Client: A tryptophan sits on a strand at the binding site of my target, a FAS1-like dehydratase domain-containing protein from an unclassified Aeromicrobium.

The target sequence is: MTSGNVLVDDLAGRLAAAHRREWVDVQVVDPAEARAYAELHGYGPDVAHVPPGYGAALTMRAVLLVLHDQELALPFDRNVHAAQDLEWMRTMRPGETLRTVASVTEIKVRERAVFFDVVTRTDGGDGPVLRGVATQAVRHA

My starting minibinder, 67 residues long, is: MDVEEEVSKILSKLKDKTDDEDELQKIISKADKIIQEYLEKNKPVKPKIKQGSAFVKYLLKFLKKRR

Predicted structure:
Amino acid sequence: MTSGNVLVDDLAGRLAAAHRREWVDVQVVDPAEARAYAELHGYGPDVAHVPPGYGAALTMRAVLLVLHDQELALPFDRNVHAAQDLEWMRTMRPGETLRTVASVTEIKVRERAVFFDVVTRTDGGDGPVLRGVATQAVRHA
Amino acid sequence: MDVEEEVSKILSKLKDKTDDEDELQKIISKADKIIQEYLEKNKPVKPKIKQGSAFVKYLLKFLKKRR
Repeated sequence: MTSGNVLVDDLAGRLAAAHRREWVDVQVVDPAEARAYAELHGYGPDVAHVPPGYGAALTMRAVLLVLHDQELALPFDRNVHAAQDLEWMRTMRPGETLRTVASVTEIKVRERAVFFDVVTRTDGGDGPVLRGVATQAVRHA
Repeated sequence: MDVEEEVSKILSKLKDKTDDEDELQKIISKADKIIQEYLEKNKPVKPKIKQGSAFVKYLLKFLKKRR
């Protein structure tokens, strides 16, 4: 395997090399799924807006694009989502098209793990909707 | 102002209750509705503390299985 075993030994290098990369996720908010979330969380039957928690979950798809990236080649069995910051700017609407842009920053090598942040910015039809910082920790082999 | 502190206090309870799905749902539901109310009034919400892995794991349950 030409690059597989290098993954663990050079993760910080691969992350640093990706500092200008952006991962883009485009999705339409599924009204039925938003409604199912709303029902489970005690919203009334006539919700006009996507619940913020469901909206936050949708932005995680872009984080997963970064984590599954073949060039980064993260070792999933040693990766932990260590922390999550979120800033909600407005509600999403059922049927709205969301564009989430993710990037990698704040790469730090520590004794037991490599840490990095996946920063997300999600926009909808009316501008910014949600921003996030997903801190990842990858244990050394 | 006060909403961000309130939401942060509610979500901070997740640190102590990671394995109880009913409790996770209740805590998240409470914070979620407060955030919704403020956003409907055009007030952005940014909790003042970082959320932990329990919050993320709970939310990931709601993504479609397409991976």

Consultant: That is target Trp88. Every structure and outcome we discuss is computed, and none comes from a binding experiment.

Client: My first binder variant has Q25I and P47V. Gln25, in helix 2, hydrogen-bonds to the backbone of target Leu40, and Pro47, in the strand, rests against target Trp88. What happens?

Consultant: The pair is predicted to be beneficial and becomes the best design so far. Ile25 contacts target Leu40 and His41, while Val47 adds a backbone hydrogen bond to target Leu86. Binder Asp32 also gains a bond to target Tyr37. Valine has the backbone NH that proline lacks, which plausibly improves strand pairing, though either edit could be responsible.

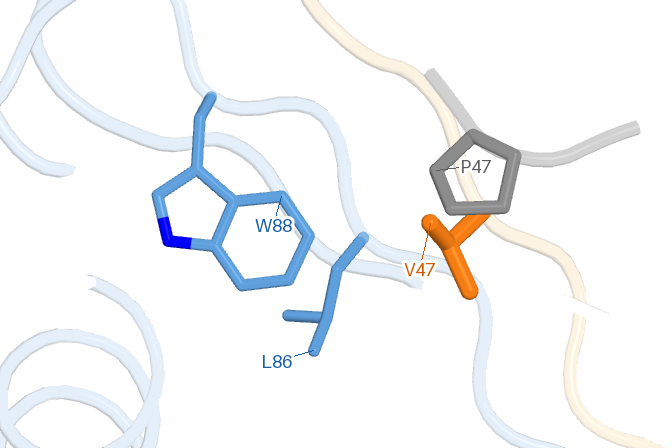
P47V beside target Leu86 and Trp88, with the old side chain gray, the new one orange and target residues blue. Only one of the repeated predictions is pictured each time, with dashes for its possible hydrogen bonds; a bond that most other predictions lack is treated as absent in the text.

Client: What about adding V45A and S53M? Val45 pairs its backbone with target Trp88, and Ser53, early in helix 3, bonds to the backbone of target His81.

Consultant: This scores below the best design so far. Ala45 only grazes the target, and Met53 lies against target Val80 and His81 without serine's bonds. Binder Gln51 and Gly52 lose backbone bonds too, suggesting that the pairing loosens at both ends.

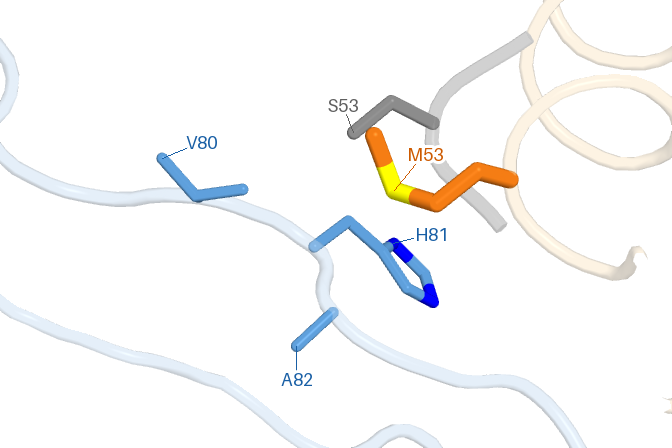
S53M with target Val80, His81 and Ala82.

Client: And L59F with F62M, in helix 3? Leu59 touches target Ala56 and Ala57, while Phe62 sits among target Tyr37, Leu40, His41 and Tyr54.

Consultant: The prediction is deleterious. Phe59 meets target Tyr37, Gly53 and Ala57, but Met62 merely brushes Leu40, and binder Asp32 loses its Tyr37 bond. The larger ring at 59 may disturb the fit.

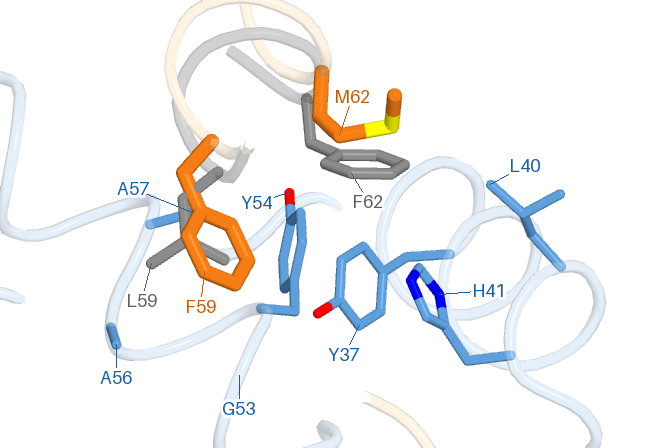
L59F and F62M among target Tyr37, Leu40, His41, Tyr54 and Ala57.

Client: Suppose that same Phe62 gets F62V, alongside F55L. Phe55 leans on target Gln84 and Leu86.

Consultant: That is predicted to be neutral, so neither edit is kept. Leu55 makes little contact, while Val62 touches target Tyr37, Tyr54 and Ala57. New contacts elsewhere, including binder Leu59 with target Met60, may offset the lost rings.

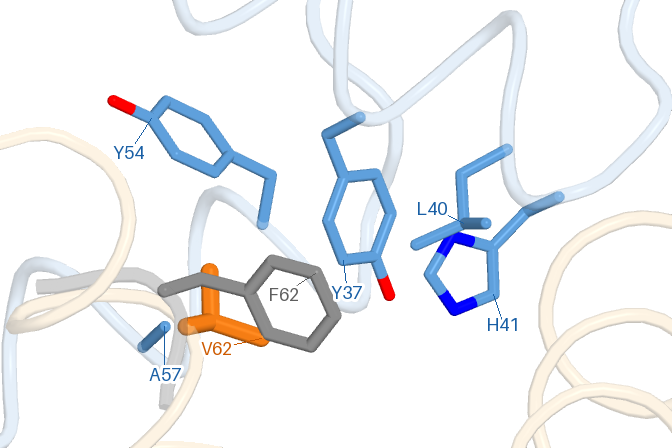
F62V with target Tyr37, Leu40, His41, Tyr54 and Ala57.

Client: How do K48E and V56F fare? Lys48 lies beside target Asp85, and Val56 touches target Met60 and His81.

Consultant: They score about level with the best design so far, which stands. Phe56 reaches further, to target Val63, Leu64 and Leu67, while Glu48 puts a negative charge near Asp85. A hydrophobic gain and a repulsion might cancel.

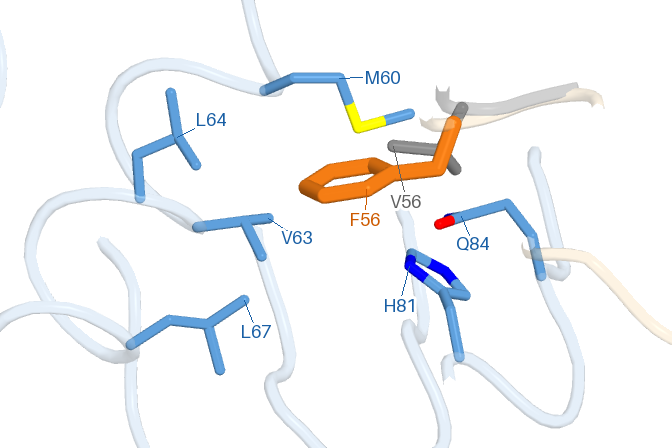
V56F with target Met60, Val63, Leu64, Leu67 and His81.

Client: What of L39I with K48Y? Leu39, in helix 2, contacts target Trp88, Arg90 and Thr91, and Lys48 again adjoins target Asp85.

Consultant: Together they are predicted to be deleterious. Both positions keep their neighbors, with Ile39 adding target Pro52 and Tyr48 adding target Ala83, so the contacts don't explain the decline.

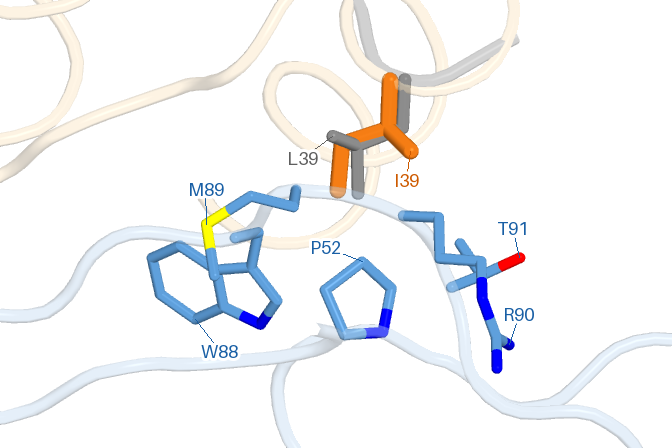
L39I with target Pro52, Trp88, Arg90 and Thr91.

Client: And I28Q with V47I? Ile28 touches target His41, while Val47 pairs with target Leu86 and touches Trp88.

Consultant: This variant scores above the best design so far and replaces it, so both edits carry forward. Gln28 still meets His41. Ile47 keeps the backbone bond and now lays its side chain against both Leu86 and Trp88. Its extra carbon may fill that hydrophobic patch better, although its effect is not isolated.

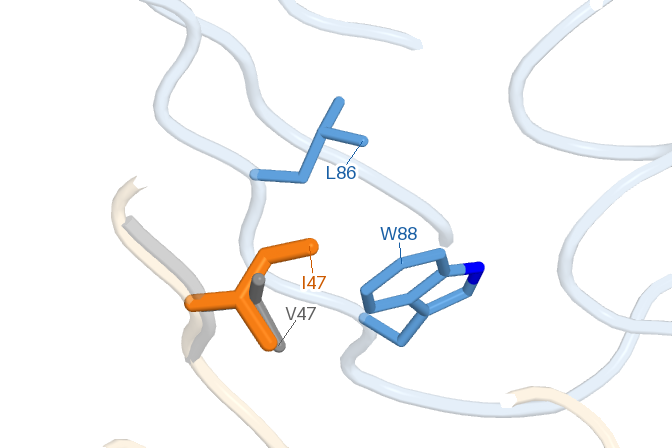
V47I beside target Leu86 and Trp88.

Client: What do G52I and R66Q do? Gly52 starts helix 3 with a backbone bond to target His81, and Arg66, in the tail, sits near the like charge of target Arg61.

Consultant: They are predicted to be strongly deleterious. Ile52 contacts target His81, Ala83 and Gln84, but both it and binder Ser53 lose their His81 bonds. Gln66 has no lasting contact. A bulky side chain probably blocks the close backbone approach that glycine allows.

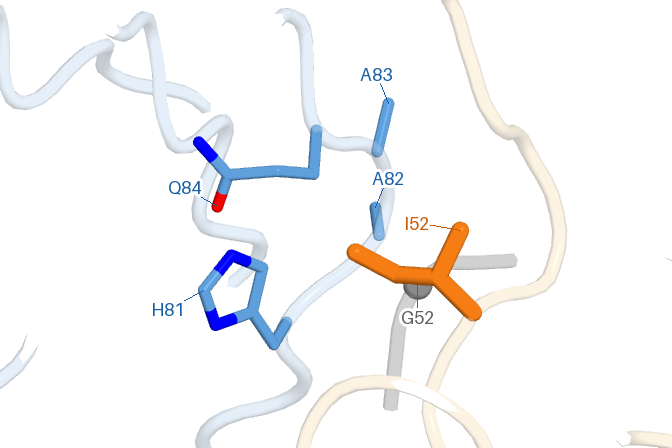
G52I with target His81, Ala82, Ala83 and Gln84.

Client: Then how about R66L at that arginine, with L14M? Leu14, in helix 1, has no consistent target contact.

Consultant: The predicted effect is neutral, and neither is retained. Neither new residue engages the target, so removing the charge near target Arg61 seems to offer little.

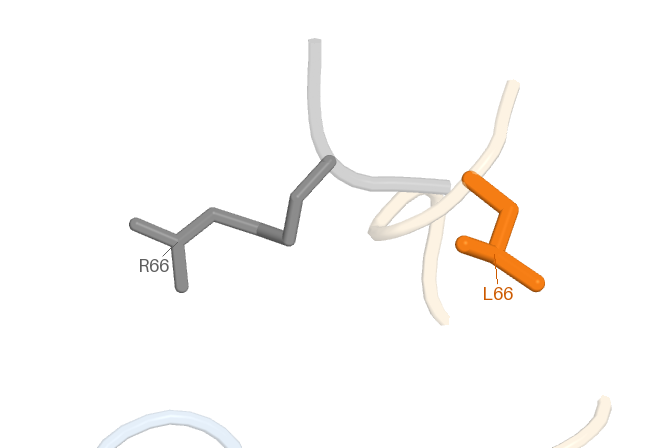
R66L, with the old binder laid onto the new pose and no target residue close enough to draw.

Client: What happens with K48Q and S53E? Lys48 touches target Asp85, and Ser53 bonds to target His81 through both backbone and side chain.

Consultant: The variant scores about the same, leaving the best design so far in place. Gln48 stays against Asp85, and Glu53 preserves the bond between backbones. Serine's side-chain bond therefore looks dispensable.

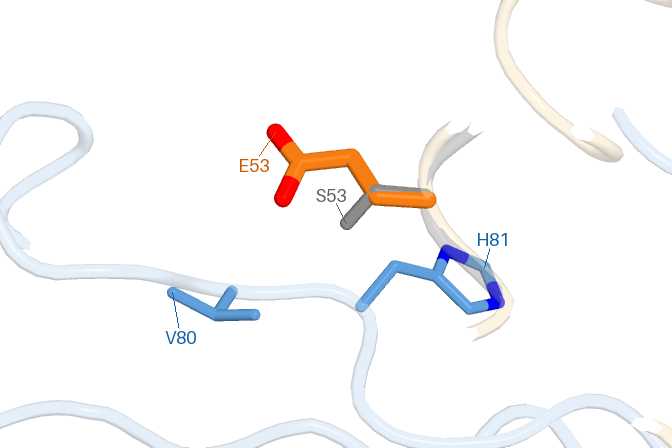
S53E beside target Val80 and His81.

Client: And Q36R with F62Y? Gln36, in helix 2, touches target Pro52, and Phe62 meets target Tyr37, Leu40, His41 and Tyr54.

Consultant: That scores below the best design so far. Arg36 adds target Tyr43, but Tyr62 loses Tyr54, and the bond from binder Asp32 to Tyr37 disappears. The added hydroxyl may unsettle this cluster, though the arginine could also contribute.

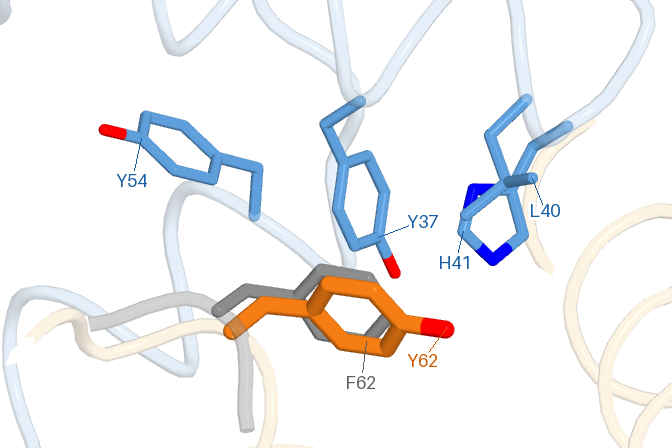
F62Y among target Tyr37, Leu40, His41 and Tyr54.

Client: How about K33E and L39K? Lys33 skims target Tyr43, while Leu39 lies against target Trp88, Arg90 and Thr91.

Consultant: This pair scores far below the best design so far. Glu33 gains a backbone bond to Tyr43, and binder Lys48 a salt bridge to target Asp85, but Lys39 loses Thr91 and binder Ile47 loses side-chain contact with target Leu86. Lysine probably suits a spot beside a tryptophan and a positive arginine less well than leucine does.

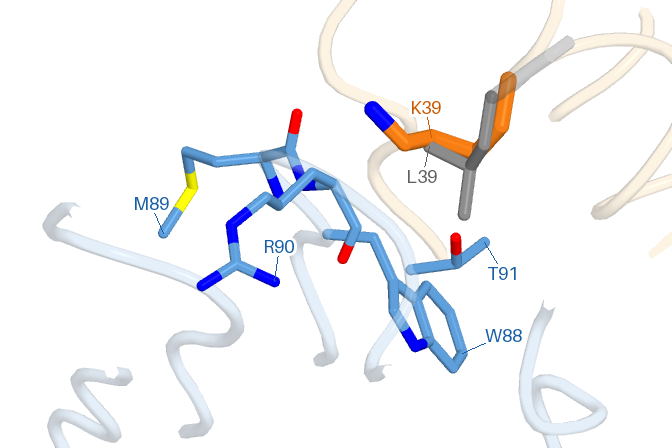
L39K with target Trp88, Met89, Arg90 and Thr91.

Client: What about D32G with I47V? Asp32 bonds to target Tyr37 and Gly53 and touches Pro52. Ile47 covers target Leu86 and Trp88.

Consultant: The combination is predicted to be deleterious. Gly32 trades those contacts for a backbone bond to target Tyr43, and Val47 stays paired but no longer reaches Leu86 with its side chain. Either loss could matter, and glycine may also weaken helix 2.

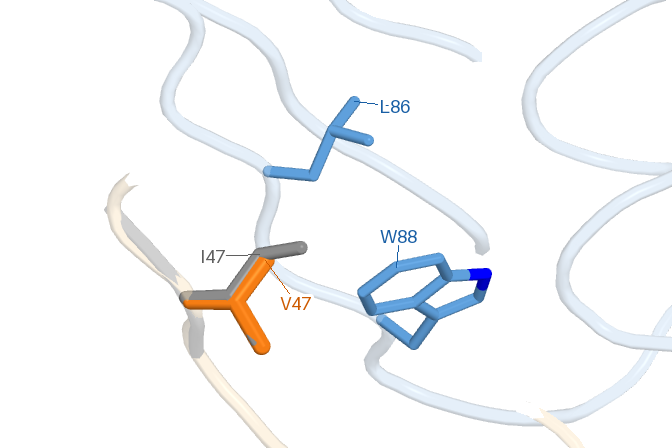
I47V beside target Leu86 and Trp88.

Client: And V45Y with V56Q? Val45 both pairs with and leans on target Trp88, while Val56 contacts target His81 and Gln84.

Consultant: Here the prediction is strongly deleterious. Tyr45 keeps only the backbone bond. Gln56 hydrogen-bonds to His81 and touches target Met60. Placing an amide by that nonpolar residue may cost more than the bond returns, and the lost packing against Trp88 may add to it.

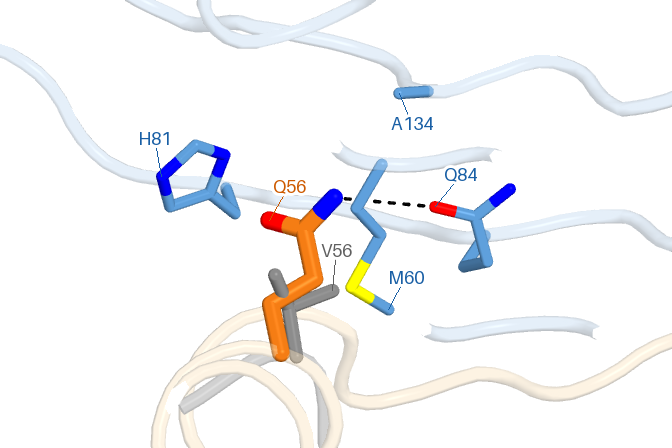
V56Q with target Met60, His81, Gln84 and Ala134.

Client: Suppose that valine gets V56H, together with I49Q. Ile49 pairs its backbone with target Gln84.

Consultant: The result falls far below the best design so far. Gln49 stays paired and adds side-chain contact, while His56 exchanges target His81 and Gln84 for Met60. Binder Ile47 loses target Trp88, and binder Asp32 its Tyr37 bond. One or both polar replacements may shift the whole interface.

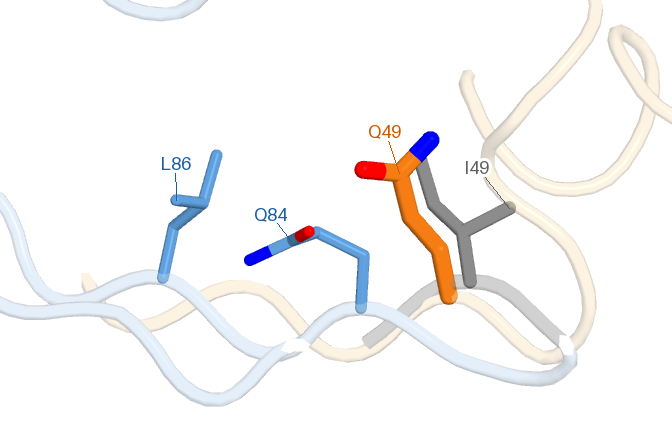
I49Q beside target Gln84 and Leu86.

Client: What about I49L at the same paired position, plus E40K? Glu40, in helix 2, hardly reaches target His49.

Consultant: They are predicted to be neutral and are not kept. Leu49 holds the backbone bond, and Lys40 contacts His49 and forms a salt bridge with target Asp46. Such bridges often yield little when water competes, which may apply here.

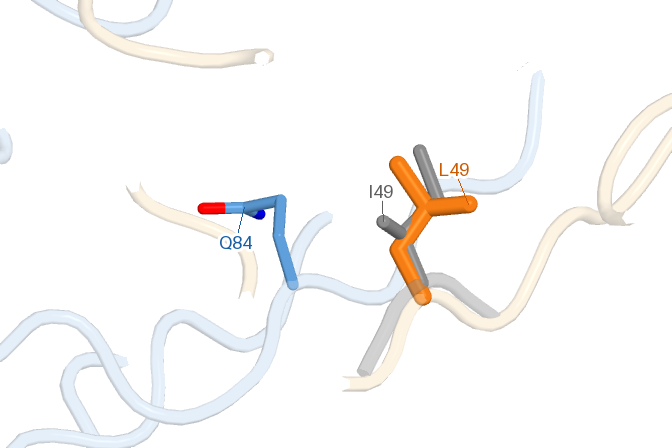
I49L beside target Gln84.

Client: How do K46L and K64R compare? Lys46, in the strand, touches target Glu87. Lys64, in the tail, forms a salt bridge with target Asp30 and touches Glu33.

Consultant: They score below the best design so far. Leu46 still touches Glu87, and Arg64 moves the bridge to Glu33. Losing a positive charge beside Glu87, or the link to Asp30, could explain it.

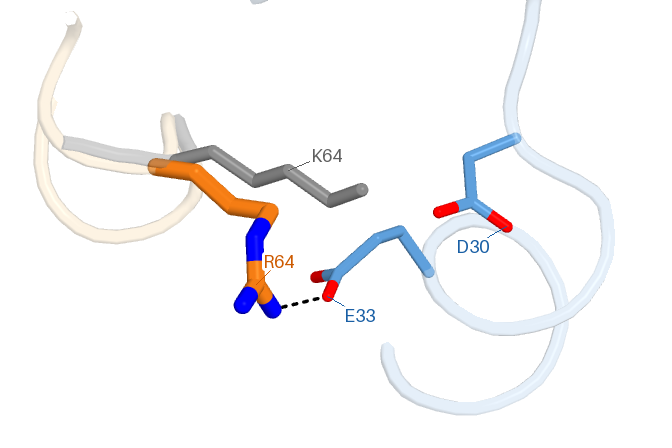
K64R with target Asp30 and Glu33.

Client: And I25K with P44Y? Ile25 contacts target Leu40 and His41, and Pro44, in the loop before the strand, grazes target Trp88 and Met89.

Consultant: A strongly deleterious effect is predicted. Lys25 loses His41, while Tyr44 hydrogen-bonds to target Glu87. A charge beside Leu40 may be unfavorable, and removing proline may loosen the loop.

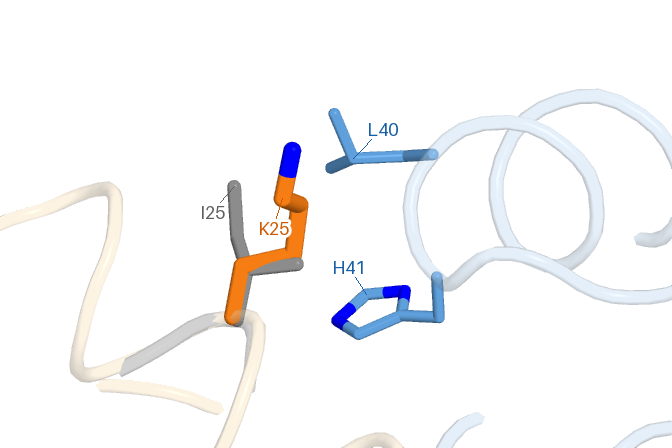
I25K beside target Leu40 and His41.

Client: What of S29R and F62H? Ser29 touches target His41 and bonds to its backbone, while Phe62 sits among target Tyr37, Leu40, His41 and Tyr54.

Consultant: This is predicted to be neutral, so the best design so far stands. Arg29 touches His41 without the bond, and His62 keeps only Tyr37. The contacts don't explain why so little changes.

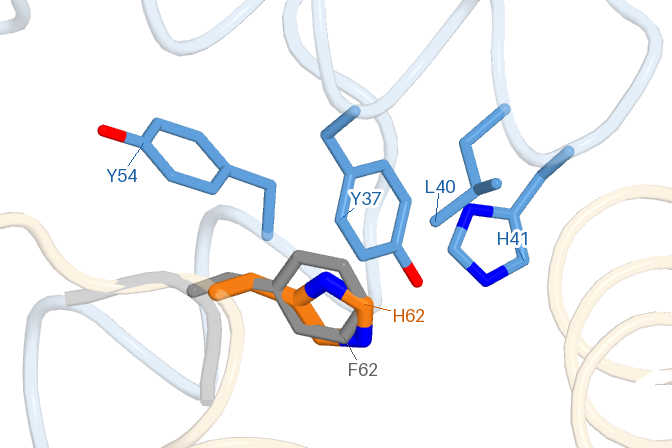
F62H with target Tyr37, Leu40, His41 and Tyr54.

Client: Which design comes out best overall?

Consultant: The one carrying Q25I, I28Q and P47I. It scores far above the start, and its interface is predicted with confidence.

Its sequence is: MDVEEEVSKILSKLKDKTDDEDELIKIQSKADKIIQEYLEKNKPVKIKIKQGSAFVKYLLKFLKKRR

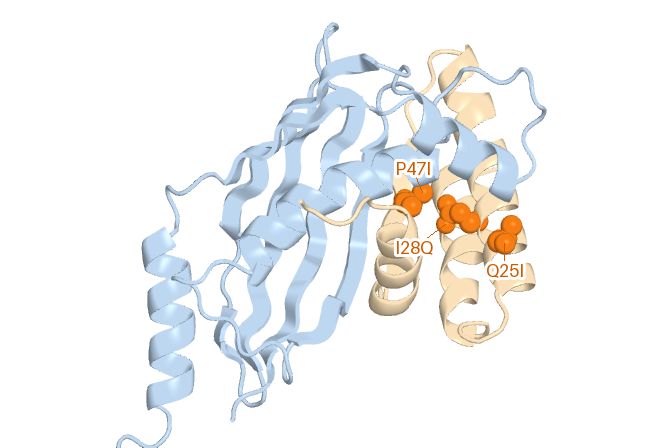
The final complex, with the target pale blue, the binder pale orange and side chains that differ from the start as orange spheres.

Client: So what does this target want from a binder?

Consultant: The edits come in pairs, so individual preferences are inferences. The predictions favor backbone pairing along target His81 to Trp88, through binder positions 45, 47, 49 and 51 to 53, with glycine at 52. They also favor aliphatic side chains around target Trp88, from binder Leu39, Val45 and Ile47, and a nonpolar residue at binder position 56.

On the target's helical side, they favor binder Ile25 against Leu40 and His41, and binder Asp32 bonding to Tyr37 and Gly53. Binder Leu59 and the lysines at 46 and 64, which face acidic target residues, also seem worth keeping. Binder positions 48, 53, 62 and 66 tolerate some replacements.

They argue against proline at binder position 47, bulk at 52, lysine at 25 or 39, and polar residues at 56. An added salt bridge or hydrogen bond is no assurance of better predicted binding, especially when pairing or hydrophobic contact is lost with it.